Designing a minibinder against a cyanobacterial calcium-binding protein

A phenylalanine stands out on this target, a calcium-binding protein from Cyanophyceae, possibly shown as just one domain. Its ring sits in a loop that continues through isoleucine, tyrosine and several acidic residues. Two helices of an 83-residue minibinder, its second and third, lie against this site. All structures and outcomes here are computed, with no experiment to confirm them.

Target sequence: MPQLAQDDDREQRIAMQVFVDIYEEAEAGLSWYYYLQHRVQFPFKAHWIKNRHQASLTAGEVVEVIGLPHEEDCEREMLVNIRYREEELEDEFAVPLANIVPIEADAETQEAIADWHYWVDMGYGLGEAAV

Starting binder: SEIEEEFKRLAEEFLEEVRREFPEFDEEDRKQFELVYENFSSILMYRLANQDLSEEQKEQLLERVYNMMSMSFLAMLWKRHNQ

Predicted complex (target, then binder):
Amino acid sequence: MPQLAQDDDREQRIAMQVFVDIYEEAEAGLSWYYYLQHRVQFPFKAHWIKNRHQASLTAGEVVEVIGLPHEEDCEREMLVNIRYREEELEDEFAVPLANIVPIEADAETQEAIADWHYWVDMGYGLGEAAV
Amino acid sequence: SEIEEEFKRLAEEFLEEVRREFPEFDEEDRKQFELVYENFSSILMYRLANQDLSEEQKEQLLERVYNMMSMSFLAMLWKRHNQ
């Protein structure tokens, strides 16, 4: 089981910056979507991996993360669009942000993604689970 | 649940304290609190549904979610009233 550590400073940041603009509905996903949309600088390179807590990140493919999908696609978890490139042809599809580890992204991008990773790792999710 | 009911009581106490301490508190602030409360109540319930927590862990979770809710609301109040 991965070691999960409480981070009071990060929880304060999330409370004050992710959830400050809840206007019409109490949906954590919309708050996270807009926070990431405004804070993450796309595109950036990343490892696409199954488990961020593995000892070696080089086991994952290096992909380009190019943006957020439509907000309707992020109702259950935050997704990002990645670009898989071979020669001149490109495939683009959405994967969980939880499975993305940035490579040399700017500091604000790294912080925002780490905020989401923390939220997922602590088990908070996007609100009450749909049945 | 017992934890959800306690969260509601804490939220109500927090709201009354804010109303008492912030003279400019208005009806729009109260409506916004309802949205913030529902958001964090949903987060609490999600966490409770997806993990088998001890009673000590449930109390710790309650405190953390309450702290996040209160800080989020105070930040929203400041933004609305200070532009």

Each step makes one mutation in the incumbent, the best design so far, and is judged against it.

The binder's Leu35, in the second helix, rests on the target's Ile22. What happens with Leu35 to Asp? The mutation is predicted to weaken binding, and the starting design stays. No reliable pose emerges, but a short, charged side chain is probably a poor cover for isoleucine.

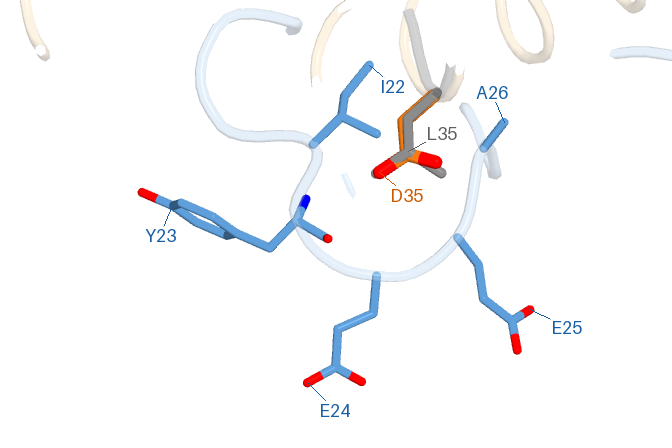
Leu35 to Asp, overlaid on the earlier pose near target Ile22, Tyr23 and Glu24, with the old side chain gray, the new one orange and target residues blue. Dashes in these pictures mark polar contacts in a single prediction; the text follows the consensus of the predictions, so the two can differ.

Further along that helix, the binder's Phe40 lies against the target's loop phenylalanine, Phe19. How does Phe40 to Leu fare? The modelled interaction gets weaker, and the complex is uncertain. Leucine is hydrophobic too, but may lack the broad face that lets two rings fit together.

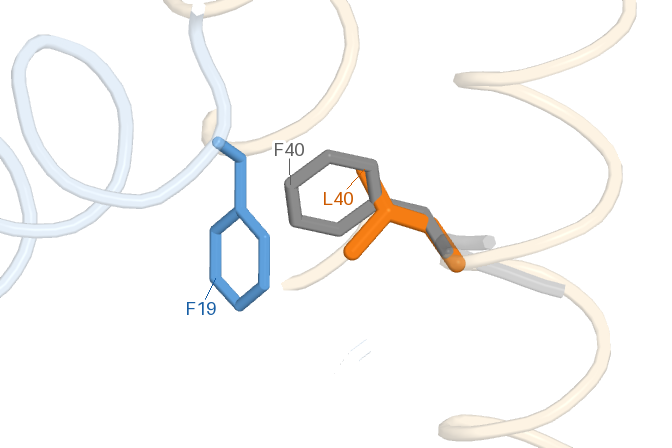
Phe40 to Leu, overlaid on the earlier pose beside target Phe19.

The binder's Glu38, also in the second helix, has no lasting contact with the target. What does Glu38 to Arg do? It is predicted to improve binding, and this design becomes the incumbent. Arg38 only grazes the target's Ala26, too little to explain the gain. Reversing the charge may suit the acidic loop nearby, which includes Glu24 and Glu27.

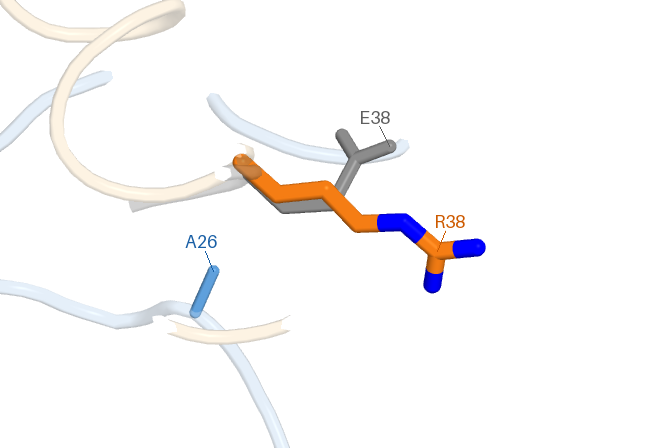
Glu38 to Arg beside target Ala26.

Next door, the binder's Asn39 nestles against the target's Phe19, Ile22 and Ala26. What follows from Asn39 to Met? The variant is predicted to bind worse and is dropped. Methionine keeps those neighbors and adds Glu27 and Ala28, while the binder's Ser72 gains a hydrogen bond to the target's Ala15 backbone. The contacts leave the loss unexplained, though a compact polar amide may suit this spot better.

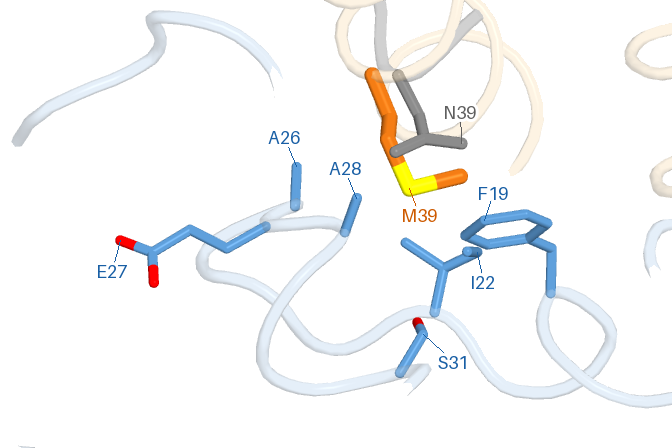
Asn39 to Met among target Phe19, Ile22, Ala26, Glu27 and Ala28.

With Asn39 again facing those three target residues, what about Asn39 to Pro? This is predicted to impair binding severely, with no dependable pose. Proline removes the amide and lacks the backbone hydrogen a helix needs, so it may also distort the binder.

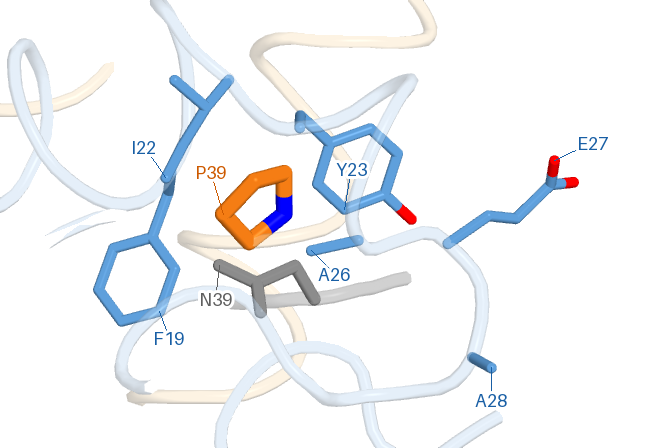
Asn39 to Pro near target Phe19, Ile22 and Ala26.

In the third helix, the binder's Arg64 leans on the target's Gln6 and hydrogen-bonds to Tyr124. Where does Arg64 to Leu lead? The modelled interaction gets much weaker, and the binder's placement becomes unclear. Leucine cannot make that bond, and it gives up a positive charge near the target's Asp8 and Glu11. Either could matter.

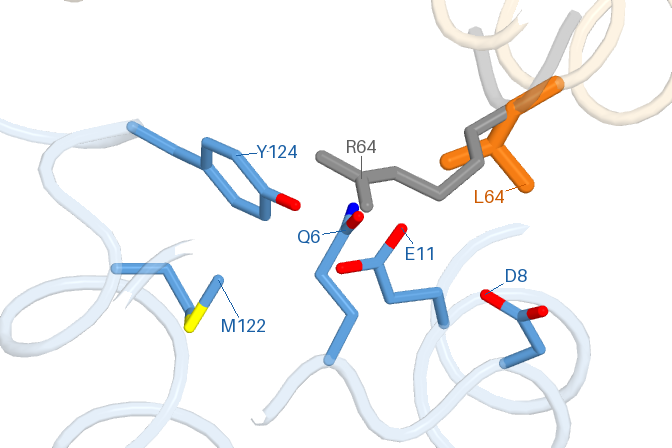
Arg64 to Leu near target Gln6, Asp8, Glu11 and Tyr124.

In the incumbent, Leu35 touches both Ile22 and Tyr23 of the target. How does Leu35 to Glu compare? It is predicted to bind far worse, and no convincing complex forms. As with aspartate, the likely trouble is lost hydrophobic cover plus a negative charge beside the target's Glu24 and Glu25.

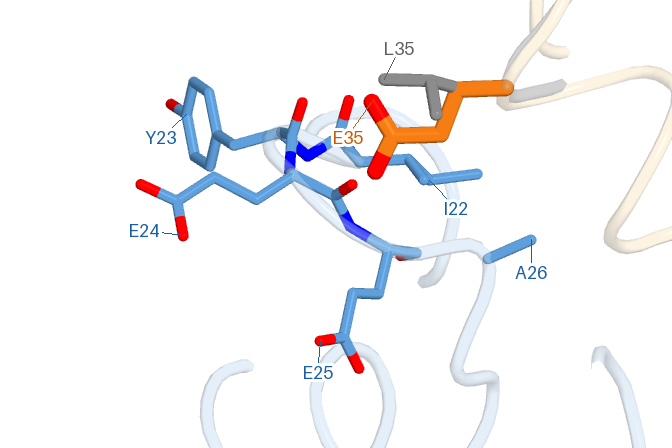
Leu35 to Glu, overlaid on the earlier pose near target Ile22, Tyr23, Glu24 and Glu25.

What of Leu35 to Met, against the same isoleucine and tyrosine? This mutation is predicted to weaken binding as well. Methionine holds the target's Tyr23 but loses Ile22, although the bond from binder Ser72 to target Ala15 reappears. Charge cannot be the whole story here, and leucine's branched shape seems to count.

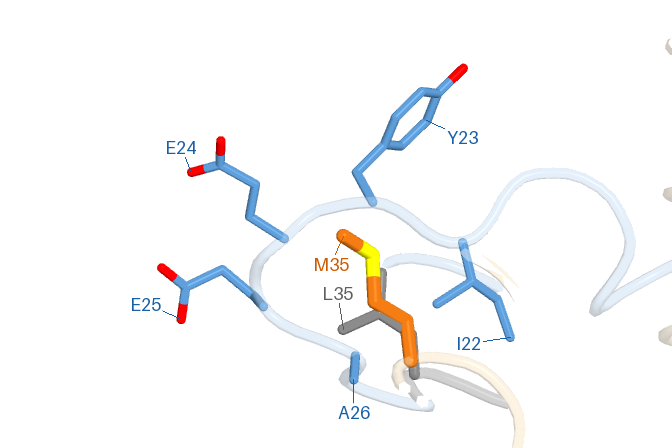
Leu35 to Met beside target Ile22 and Tyr23.

Back among the target's Phe19, Ile22 and Ala26, what comes of the binder's Asn39 to Ala? The modelled interaction gets far weaker, leaving no trustworthy pose. Alanine suits helices, so helix breaking cannot explain every loss here. All three replacements lack asparagine's amide, which in the starting design hydrogen-bonds to the target's Ala28 backbone, though the incumbent does not show that bond.

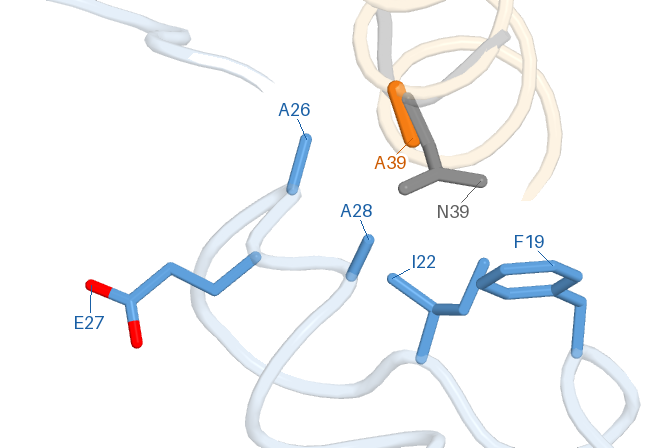
Asn39 to Ala, overlaid on the earlier pose near target Phe19, Ile22, Ala26 and Ala28.

Near the end of the third helix, the binder's Lys79 forms a salt bridge with the target's Asp21. What is the effect of Lys79 to Pro? Binding is predicted to be greatly impaired, and the pose is unresolved. Proline both removes the charge and strains the helix, and this step cannot separate the two.

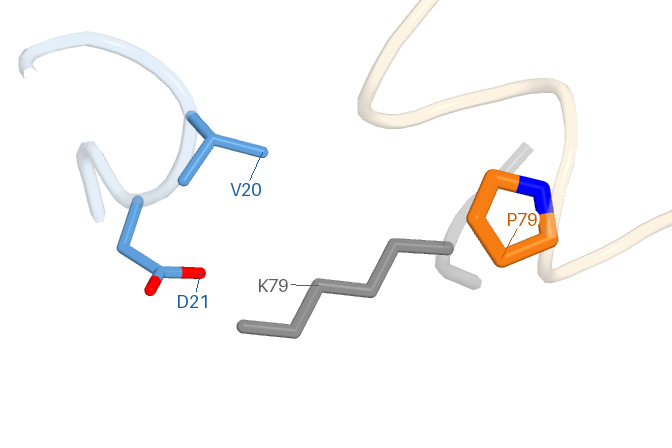
Lys79 to Pro, overlaid on the earlier pose near target Val20 and Asp21.

The binder's Phe40 still meets the target's Phe19. What does Phe40 to Leu do now that Arg38 is present? It is predicted to weaken binding sharply, again without a credible pose. Arg38 apparently cannot make up for the missing ring.

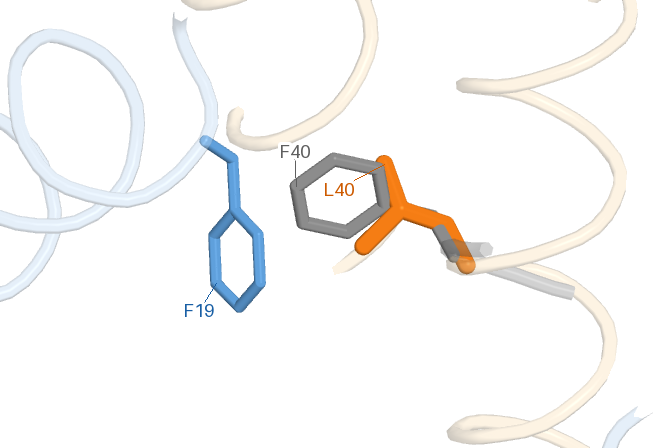
Phe40 to Leu, overlaid on the earlier pose beside target Phe19.

And Phe40 to Met, opposite that same target ring? The design is predicted to bind much worse and finds no settled position. With both a branched and a flexible hydrophobic replacement falling short, aromatic shape looks important.

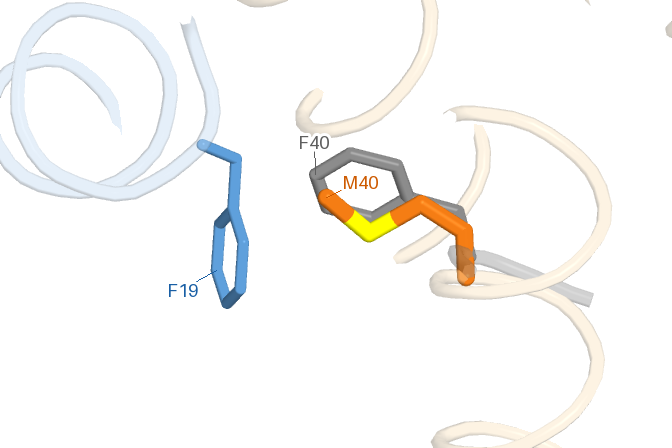
Phe40 to Met beside target Phe19.

The binder's Ser72, in the third helix, sits against the target's Ala15 and hydrogen-bonds to the Phe19 backbone. How does Ser72 to Asp turn out? The modelled interaction gets far weaker, and its geometry is uncertain. Aspartate is larger, would bury a charge and cannot donate a hydrogen bond as serine does, all plausible costs.

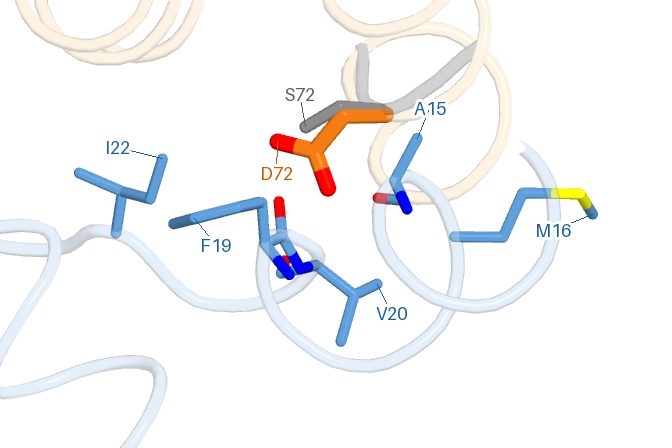
Ser72 to Asp, overlaid on the earlier pose near target Ala15, Met16 and Phe19.

One turn along, the binder's Met76 lies across the target's Val20, Asp21 and Ile22. What does Met76 to Lys bring? It is predicted to impair binding, so the incumbent stands. Lysine hydrogen-bonds to the Val20 backbone but loses the packing. Elsewhere, binder Leu35 reaches target Glu24 and binder Ser72 bonds to the Ala15 backbone. These additions seem not to repay the lost hydrophobic contact.

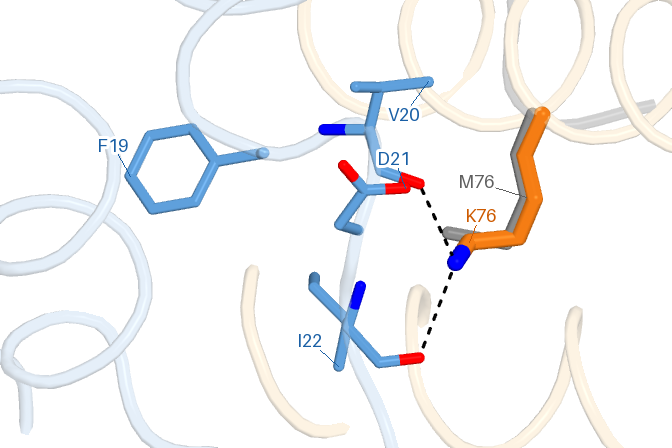
Met76 to Lys near target Val20, Asp21 and Ile22.

Returning to the serine beside the target's Ala15 and Phe19, what happens with Ser72 to Trp? This is predicted to weaken binding greatly, with no reliable pose. Since two very different, larger residues both fare badly, the space probably admits only something small.

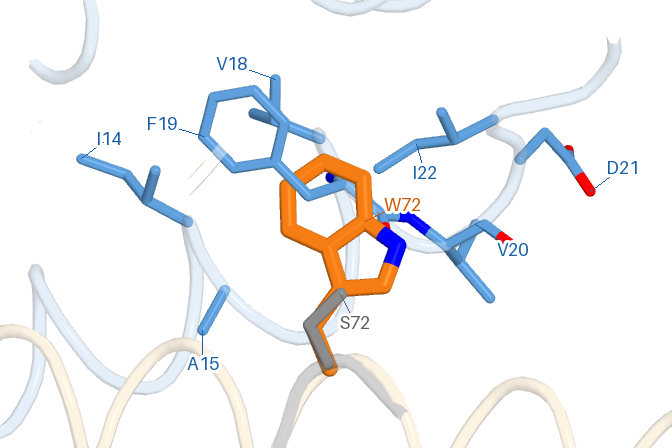
Ser72 to Trp, overlaid on the earlier pose near target Ala15, Val18 and Phe19.

In the second helix, the binder's Val36 just brushes the target's Ile22. What does Val36 to Ala yield? The modelled interaction gets much stronger, making this the new incumbent. Alanine likewise only brushes Ile22, but other binder residues shift: Leu35 reaches the target's Glu24, Gln51 hydrogen-bonds to the Met122 backbone, and Ser72 packs against Phe19, while Met76 leaves Ile22. A smaller side chain that favors helices may let the binder settle more closely.

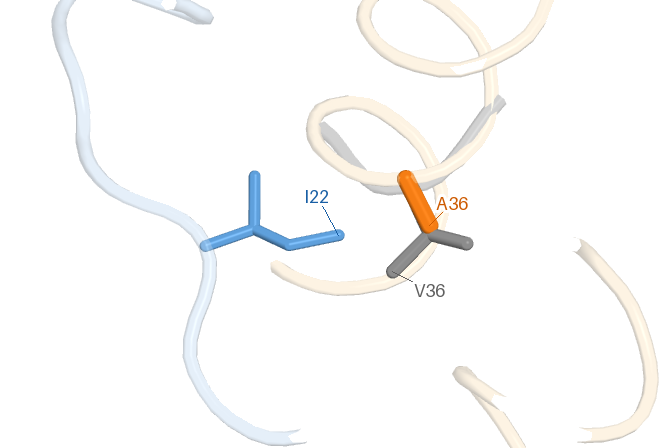
Val36 to Ala beside target Ile22.

The best design overall carries Glu38 to Arg and Val36 to Ala. It is predicted to bind far better than the starting design, with a confidently modelled interface.

Final binder: SEIEEEFKRLAEEFLEEVRREFPEFDEEDRKQFELAYRNFSSILMYRLANQDLSEEQKEQLLERVYNMMSMSFLAMLWKRHNQ

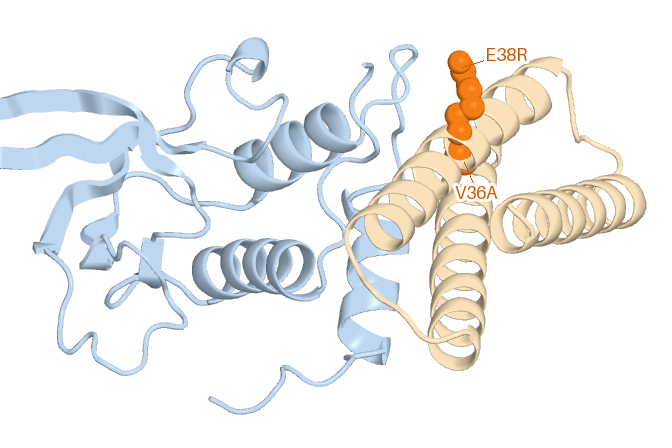
The final complex, with the target pale blue, the binder pale orange and the side chains that differ from the start as orange spheres.

The predictions favor a binder that closely fits the target's loop from Phe19 to Ala28. That means aromatic Phe40 against Phe19, branched Leu35 over Ile22 and Tyr23, polar Asn39 bonding to the Ala28 backbone, and small Ser72 beside Ala15 and Phe19. Methionine is preferred to lysine at binder position 76. Positive side chains suit the acidic surroundings, with Lys79 pairing with the target's Asp21 and Arg64 with Glu11. The binder's Ile43, Tyr46, Arg47 and Met68 also meet the target's Tyr124, although no step tests them.

Both predicted gains come from positions that hardly touch the target, with alanine at 36 and arginine at 38. The predictions argue against acids at binder positions 35 and 72, bulk at 72, proline in the contacting helices, and losing the amide at 39, the ring at 40 or the arginine at 64.